The target is a DUF1353 domain-containing protein from the Halomonadaceae, and the binder is a nanobody (VHH).

Target sequence: MEYGEFVGEVVTTWLVERESRDRLMRLEADFIYRDPQGREWLAPKGRTVNGASIPSFLWGPVFGSPYLGNFRRASVVHDIAEEDRERSSRDVHRMFFYAMRCDDTEPWLAGVIYAAVRVFGEKWGTPQSVAMPPTQDNIAAFLEMVHSSEFTGKDALDDLDSLLEDFMGRRMER

Starting nanobody: DVQLQASGGGSVQAGGSLRLSCVASQNVSTFFFMGWYRQVPGSQRERVALIHGDLTLYAGSVEGRFTISRDNAKNSIYLQMNNLKPEDSAVYYCRAFLGRTYWGQGTQVTVSS

Predicted structure:
């Protein structure tokens, strides 16, 4: 499969009595994503997810548009993988891109979400990565970069990674 | 195809106000973001203001004086420009992004001292 496959279904118990905008949900069954390299990414029964791995400045337009919303399964496995940190942050975020594409998230949107978690997300397991603080100036520069013809013209993950590494290197040196 | 039509430019004296409008041919809530850019002859186009969901961002030179807003019912975004200065004189363009970039026609703003 070009973008892998999901195994099982996302079955959750909504924790309604604790509804304080935490959006906590407990998985009632195992849920698995198999990536294009054959790796399994398990979201086991009994774990809780809250959808917090996507940077907050994307939540409004990303979740409220008719062109968005089919990456929720990818978010489940990404949240668990980010909490567990059994694989590097680079591998976790690259898996997230493939999982979103597996569920037919539009390529440009999957690219923007991937770029946001690479740039602003916590880093582990890679020596050259430092999280970019989500200041107004850094968010503006990021949004300008994802609008550029350099970004929108790329459709391979390795090409996106090269552009994102250049972007982060230039901003962190300033 | 997406069409953007900008209007509202004109001449004003320093300290004055103008309101720019950009009407889109489709619902403006469907774009990932929209914004206002400006260009003076001989320079590159620069970002003035950007709206992305509920997030608004401004160039430092206009913060506190300019306000970007969106009206979904009218398929429009606006730029309210207050306390205008001669250095705000430029051609102003609206921009929309949804997987690719769309530009409106420019509207001239001229601020005289």
């Amino acid at each position: 499969m070009e973008y892998g496959e999901f195994v099982g279904e996302v079955v959750t118990t909504w924790l309604v009595e604790r509804e304080s905008r935490d959006r906590l949900m407990r998985l009632e069954a195992d849920f698995i994503y198999r990536d294009p390299q054959g790796r399994e990414w398990l979201a086991p029964k009994g774990r809780t997810v809250n959808g917090a791995s996507i940077p907050s400045f994307l939540w409004g337009p990303v979740f409220g548009s008719p062109y968005l919303g089919n990456f929720r399964r990818a978010s489940v496995v990404h949240d668990i993988a980010e909490e567990d940190r059994e694989r590097s942050s680079r591998d976790v975020h690259r898996m997230f891109f493939y999982a979103m594409r597996c569920d037919d998230t539009e390529p440009w949107l999957a690219g923007v979400i991937y770029a946001a978690v690479r740039v602003f997300g916590e880093k582990w397991g890679t020596p050259q990565s430092v999280a970019m603080p989500p200041t107004q100036d850094n968010i503006a520069a990021f949004l300008e970069m994802v609008h550029s013809s350099e970004f929108t013209g790329k459709d391979a993950l390795d090409d996106l990674d090269s552009l994102l590494e250049d972007f982060m290197g230039r901003r962190m040196e300033r | 195809d997406v069409q953007l039509q900008a209007s509202g430019g004109g001449s004003v004296q320093a300290g004055g106000s103008l309101r720019l409008s950009c009407v889109a041919s489709q619902n403006v809530s469907t774009f990932f973001f929209m914004g206002w850019y400006r260009q003076v002859p001989g320079s590159q186009r620069e970002r003035v203001a950007l709206i992305h969901g509920d997030l608004t961002l401004y160039a430092g030179s206009v913060e506190g004086r300019f306000t970007i807003s969106r009206d979904n019912a009218k398929n429009s975004i606006y730029l309210q420009m207050n306390n205008l200065k001669p250095e705000d004189s430029a051609v102003y363009y609206c921009r929309a992004f949804l997987g690719r970039t769309y530009w409106g026609q420019g509207t001239q703003v001229t601020v005289s001292s």

The target's site is mostly helical. It combines nonpolar residues, including Phe57, Leu58, Pro61, Trp108, Ile139 and Leu143, with the polar Gln136, Glu144 and His147. Numbering runs sequentially along each chain and follows no antibody scheme. Every structure and binding effect described here is predicted by computation, not measured. Each step modifies the parent, meaning the best design so far.

The first step makes the replacement Thr56Lys in CDR2 of the starting nanobody, which has no reliable pose and thus no assignable contacts. The predicted effect is neutral, and the parent stays. Lys56 only grazes target Gln136.

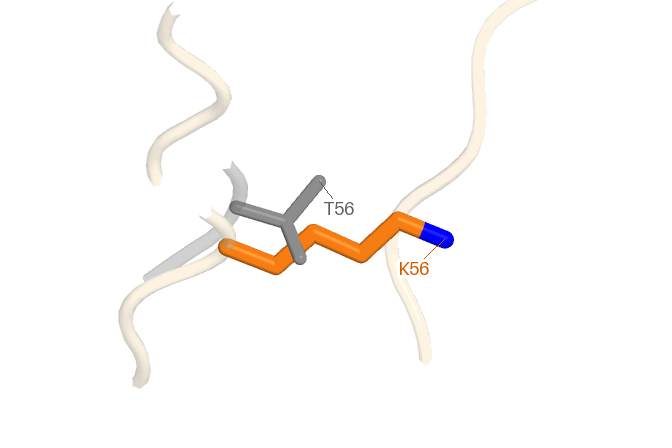
The Thr56Lys replacement, with the old side chain gray and the new one orange; target residues, blue in close-ups, are too distant to appear. The close-ups each come from a single predicted structure, whose polar contacts are dashed; the description keeps to bonds found in a majority of the models.

Step 2 combines Leu55Ser in CDR2 with Gly99Trp and Thr101Val in CDR3, again with no known parent contacts. Its predicted effect is negative, and it is discarded. The variant also lacks a dependable pose, so contacts offer no explanation.

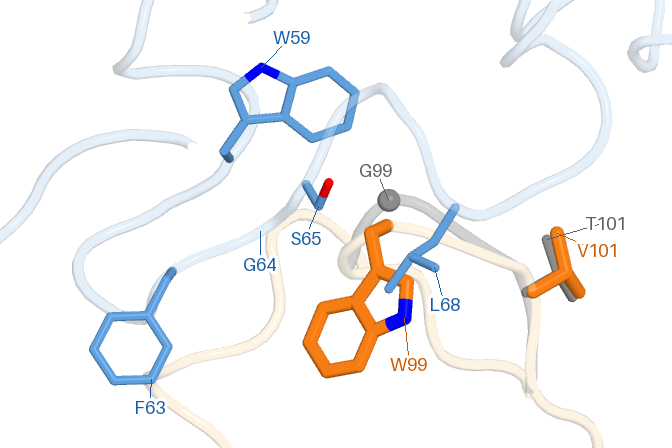
Gly99Trp and Thr101Val near target Trp59, Phe63 and Leu68, with the old binder laid onto the new pose.

Step 3 makes His52Trp in CDR2, where the histidine's partners are undefined. The predicted effect is positive, and the variant becomes the parent. Trp52 lies against target Phe57, Leu58, Pro61, Ile139 and Leu143. The broad indole probably anchors the nanobody by covering this hydrophobic patch better than a smaller, more polar imidazole.

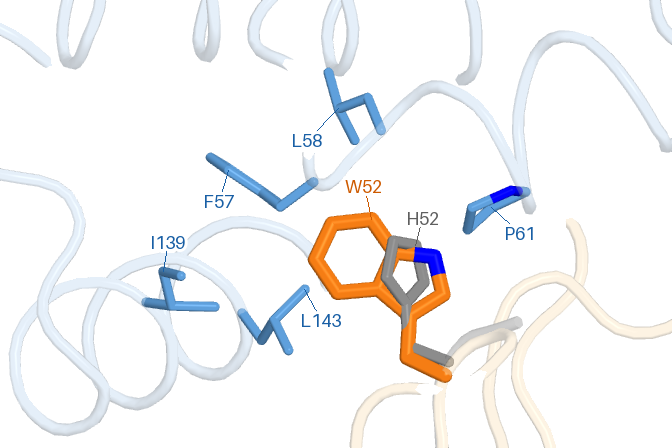
His52Trp with target Phe57, Leu58, Pro61, Ile139 and Leu143.

Step 4 pairs Trp52Phe, at that patch, with Phe97Leu in CDR3, where the phenylalanine meets target Trp108, His147 and Thr152. The pair has a negative predicted effect and is dropped. In a shifted pose, Phe52 loses target Ile139 and Leu97 retains only His147. Reduced packing may outweigh a new salt bridge from binder Arg47 to target Asp137.

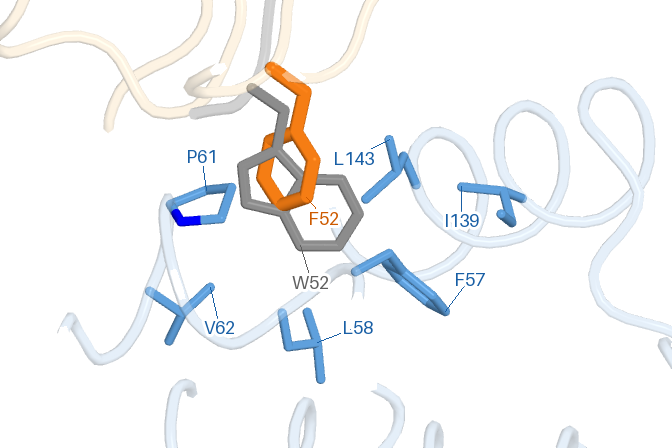
Trp52Phe with target Phe57, Leu58, Pro61, Ile139 and Leu143.

Step 5 introduces Phe33Ala, Gly99Pro and Thr101Tyr. Phe33 in CDR1 rests on target Leu143 and His147, while Gly99 skims target Trp108 and Thr152, and Thr101 skims His147. With a neutral predicted effect, the parent stands. The pose moves and neither Ala33 nor Pro99 makes lasting contact, suggesting that the ring at position 33 is dispensable.

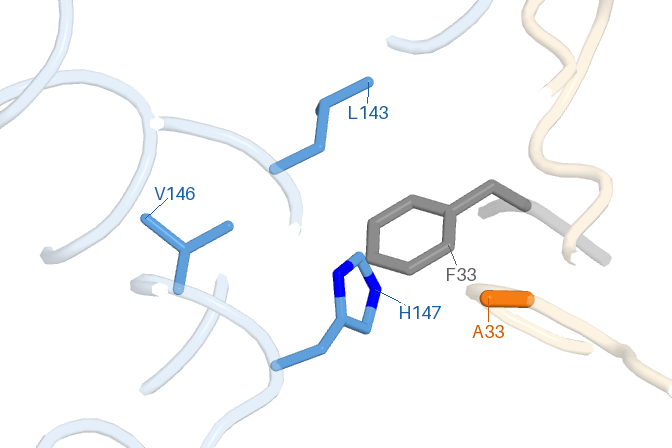
Phe33Ala with target Leu143, Val146 and His147.

Step 6 makes Leu50Pro, Trp52Arg and Phe97Leu, altering a CDR2 leucine that brushes target Leu143 and both aromatic residues from step 4. The predicted effect is strongly negative, and none is kept. No reliable pose remains. A charge facing the hydrophobic patch, backbone strain from proline and the missing Phe97 ring could each contribute.

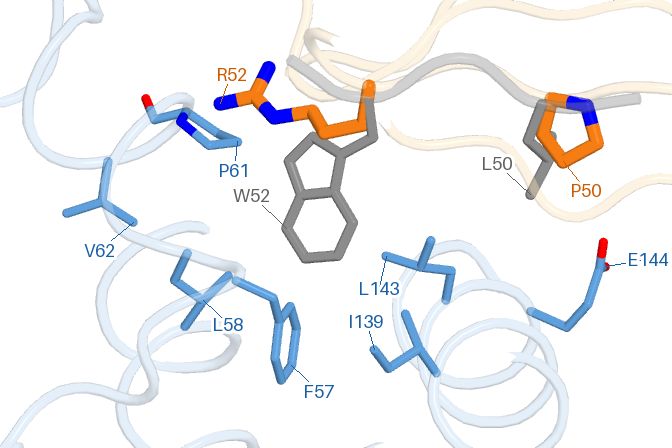
Trp52Arg and Leu50Pro laid onto the earlier design's pose, near target Phe57, Leu58, Ile139 and Leu143.

Step 7 tries Leu57Val and Arg95Tyr. Binder Leu57 in CDR2 contacts target Gln136, Ile139 and Ala140, and Arg95 in CDR3 both packs against and hydrogen-bonds to target His147. The predicted effect is negligible, leaving the parent in place. Tyr95 reproduces both interactions, and Val57's loss of target Ile139 may be offset by a new backbone hydrogen bond between binder Thr56 and target Gln136.

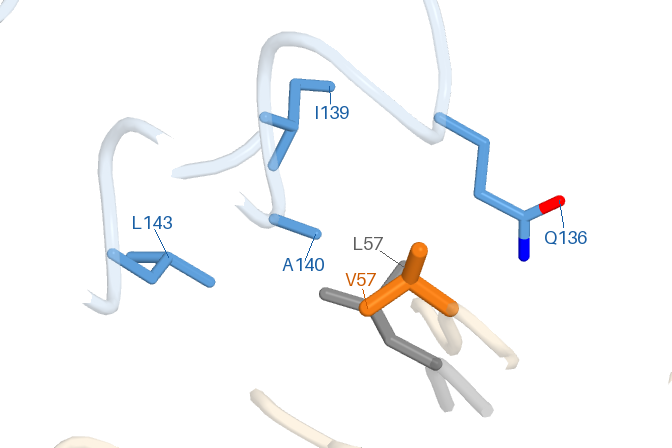
Leu57Val with target Gln136, Ile139, Ala140 and Leu143.

Step 8 combines Trp52Phe at the hydrophobic patch, Leu57Phe beside target Ile139 and Ala140, and Gly99Pro at the fringe of target Trp108. A large negative effect is predicted, and the set is rejected. The nanobody no longer has a clear placement, possibly because shrinking one CDR2 side chain while enlarging another spoils their joint fit.

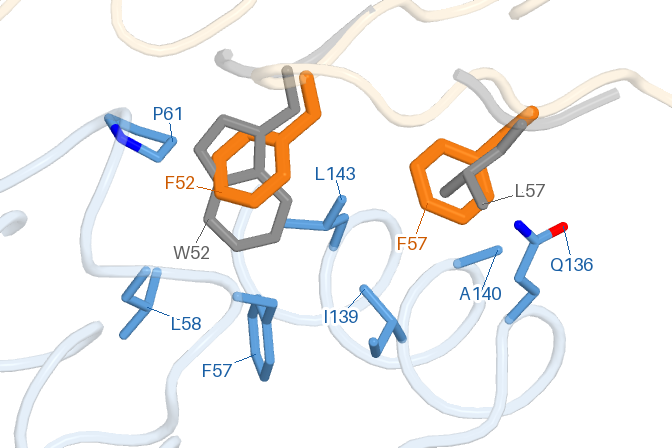
Trp52Phe and Leu57Phe with target Phe57, Gln136, Ile139 and Leu143.

Step 9 makes Thr30Ile, Leu50Ile and Arg95Trp. Thr30 in CDR1 has no consistent partner, Leu50 just reaches target Leu143, and Arg95 engages target His147. The predicted effect is positive, and all three carry forward. Ile50 now packs against Leu143, Trp95 lies on His147 without the hydrogen bond, and Ile30 makes no regular contact. Better packing is a plausible cause, although no single replacement can be credited.

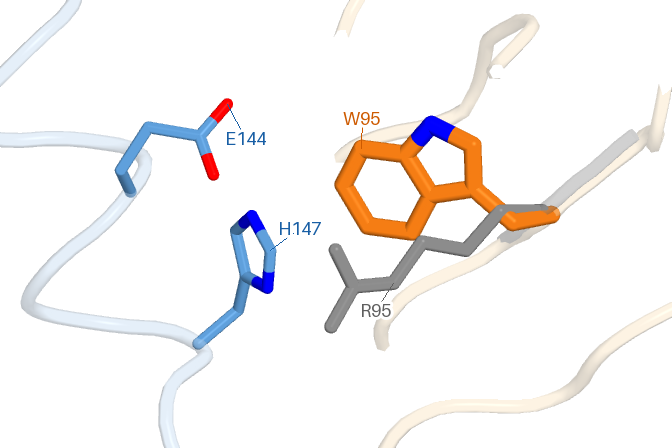
Arg95Trp with target Glu144 and His147.

Step 10 tests Leu57Met, where the leucine contacts target Gln136, Ile139 and Ala140. Here the predicted effect is neutral, so leucine stays. Methionine reaches the same three residues, apparently serving as an equivalent nonpolar side chain.

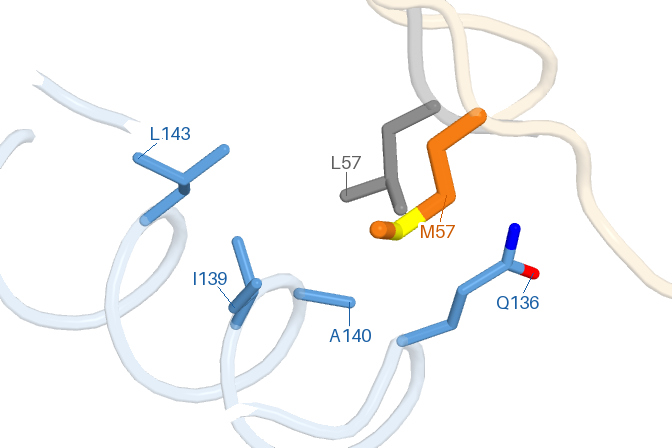
Leu57Met with target Gln136, Ile139, Ala140 and Leu143.

Step 11 couples Trp52Phe with Phe97His. Trp52 still covers the hydrophobic patch, and Phe97 meets target Trp108, His147 and Thr152. The predicted effect is sharply negative, and the parent is retained. The pose becomes uncertain, perhaps because two aromatic anchors weaken together, one becoming smaller and the other more polar.

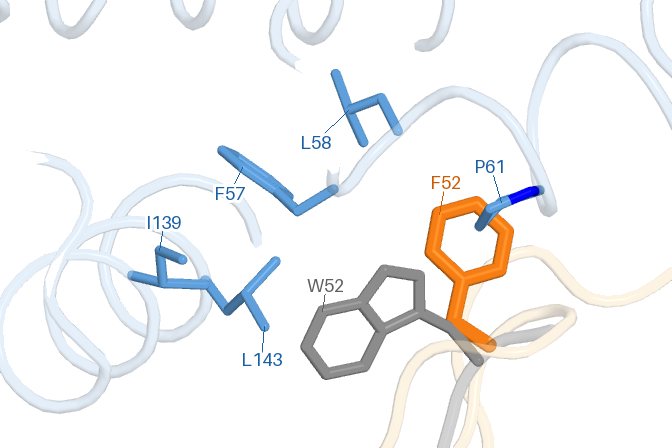
Trp52Phe beside target Phe57, Leu58, Pro61, Ile139 and Leu143.

Step 12 makes Phe33Leu and Leu98Met. Phe33 now contacts target Leu143 and Val146, and Leu98 in CDR3 contacts target Trp108. A positive predicted effect makes this variant the parent. Leu33 keeps only Leu143, and Met98 merely brushes Trp108. The benefit may be indirect: binder Phe31, Tyr37 and Arg47 gain packing against target Pro66, His147 and Ala140, respectively, although binder Phe32 loses contacts.

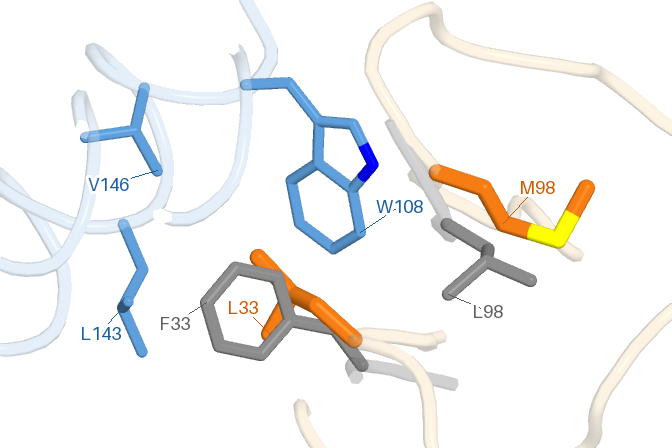
Phe33Leu and Leu98Met with target Trp108, Leu143 and Val146.

Step 13 introduces Ser29Lys, Leu33Trp and Leu57Gly. Ser29 in CDR1 has no stable contact, whereas both leucines lie along the target stretch from Gln136 to Leu143. The predicted effect is strongly negative, and the variant is set aside. It has no dependable pose. Tryptophan may crowd the interface, while glycine removes a packing side chain and may loosen CDR2.

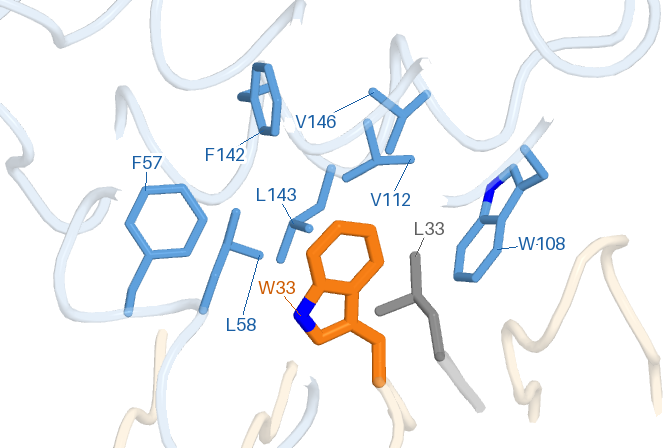
Leu33Trp with target residues including Trp108, Phe142, Leu143 and Val146.

Step 14 joins Leu33Gln, facing target Leu143, to Asp54Glu in CDR2, where the aspartate grazes target Gly60 and Pro61. The predicted effect is about neutral, and neither is adopted. The pose shifts, Glu54 makes no steady contact, and Gln33 keeps Leu143 while hydrogen-bonding to target His147. Binder Tyr37 loses its own bond to that histidine, so the changes may cancel.

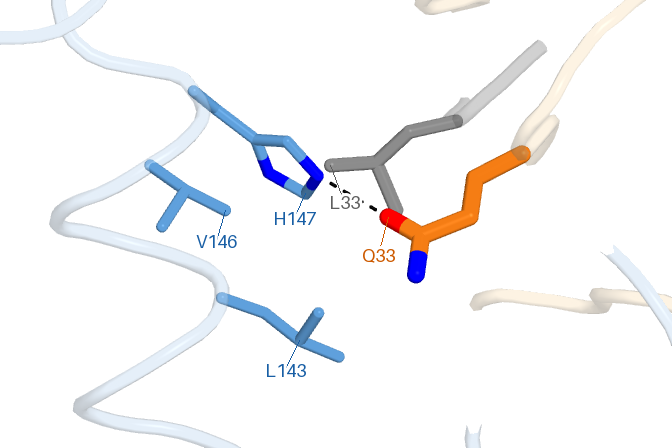
Leu33Gln with target Leu143, Val146 and His147.

Step 15 makes only Trp95His, replacing the indole that rests on target His147. Its predicted effect is markedly negative, so tryptophan remains. His95 still touches His147 and even adds a hydrogen bond, but binder Tyr37 loses His147 and binder Arg47 loses target Ala140. Since arginine and tyrosine also offered that bond in earlier designs, a broad ring surface seems to matter more here than a polar partner.

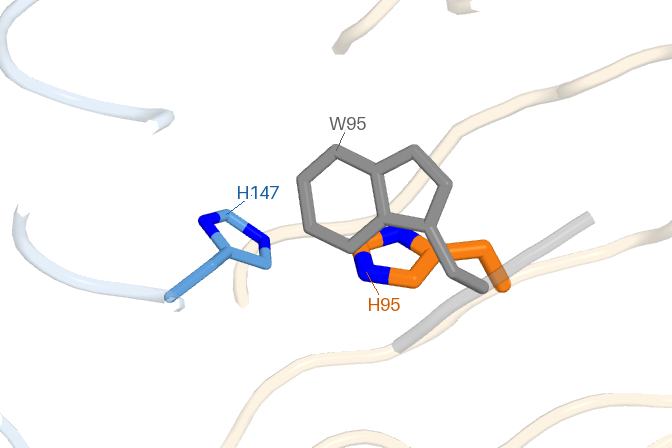
Trp95His with target His147.

Step 16 makes Phe31Met in CDR1 and Leu55Asn in CDR2. Phe31 lies against target Pro66 and Tyr67, and Leu55 against target Phe57. The predicted effect is positive, and both are kept. Met31 has no persistent contact and Asn55 only skims Phe57, but binder Phe32 gains target Leu58 and Val112, and binder Leu33 gains target His147. CDR1 may settle more favorably, although binder Trp52 and Phe97 lose some packing, so the contacts explain the result only partly.

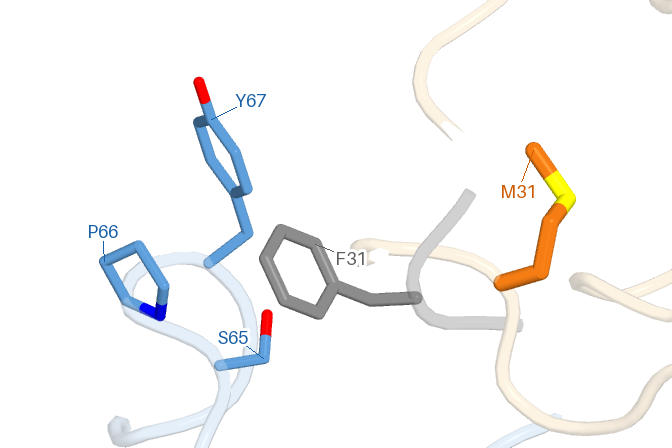
Phe31Met with target Ser65, Pro66 and Tyr67.

This last variant is the best overall, carrying Thr30Ile, Phe31Met, Phe33Leu, Leu50Ile, His52Trp, Leu55Asn, Arg95Trp and Leu98Met. Relative to the start, the predicted effect is strongly positive, and the interface is modelled with confidence.

Final sequence: DVQLQASGGGSVQAGGSLRLSCVASQNVSIMFLMGWYRQVPGSQRERVAIIWGDNTLYAGSVEGRFTISRDNAKNSIYLQMNNLKPEDSAVYYCWAFMGRTYWGQGTQVTVSS

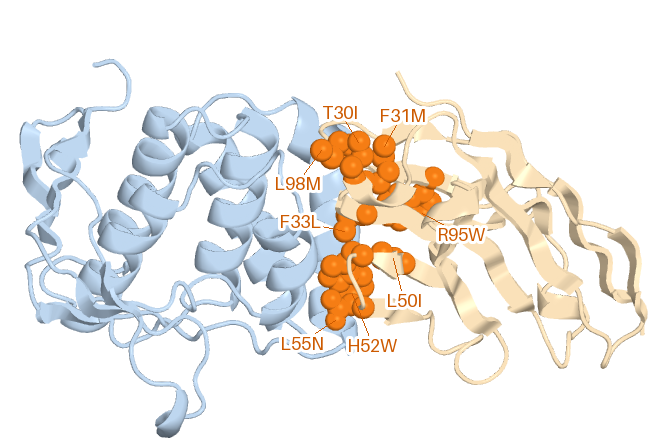
The whole final complex, with the target pale blue, the binder pale orange and side chains that differ from the start as orange spheres.

Against this target, the predictions favor large aromatic side chains at two binder positions, each supported by a single replacement: Trp52 on target Phe57, Ile139 and Leu143, with a hydrogen bond to the Phe57 backbone, and Trp95 on target His147. Binder Phe32 and Phe97 extend the aromatic cover around target Trp108, though neither is tested alone. Medium-sized aliphatic residues at binder positions 33, 50 and 57 suit the helical face bearing target Ile139 and Leu143, with some latitude at 33 and 57. Polar contacts complete the modelled interface: framework Tyr37 hydrogen-bonds to target His147, binder Thr101 to its backbone, and framework Arg47 forms a salt bridge with target Glu144.

The predictions disfavor trading the indole at binder position 95 for a small polar ring, even with an added hydrogen bond. On the evidence of combined replacements only, they also argue against shrinking or charging Trp52, replacing Phe97 with leucine or histidine, and placing proline at 50, tryptophan at 33, or glycine or phenylalanine at 57.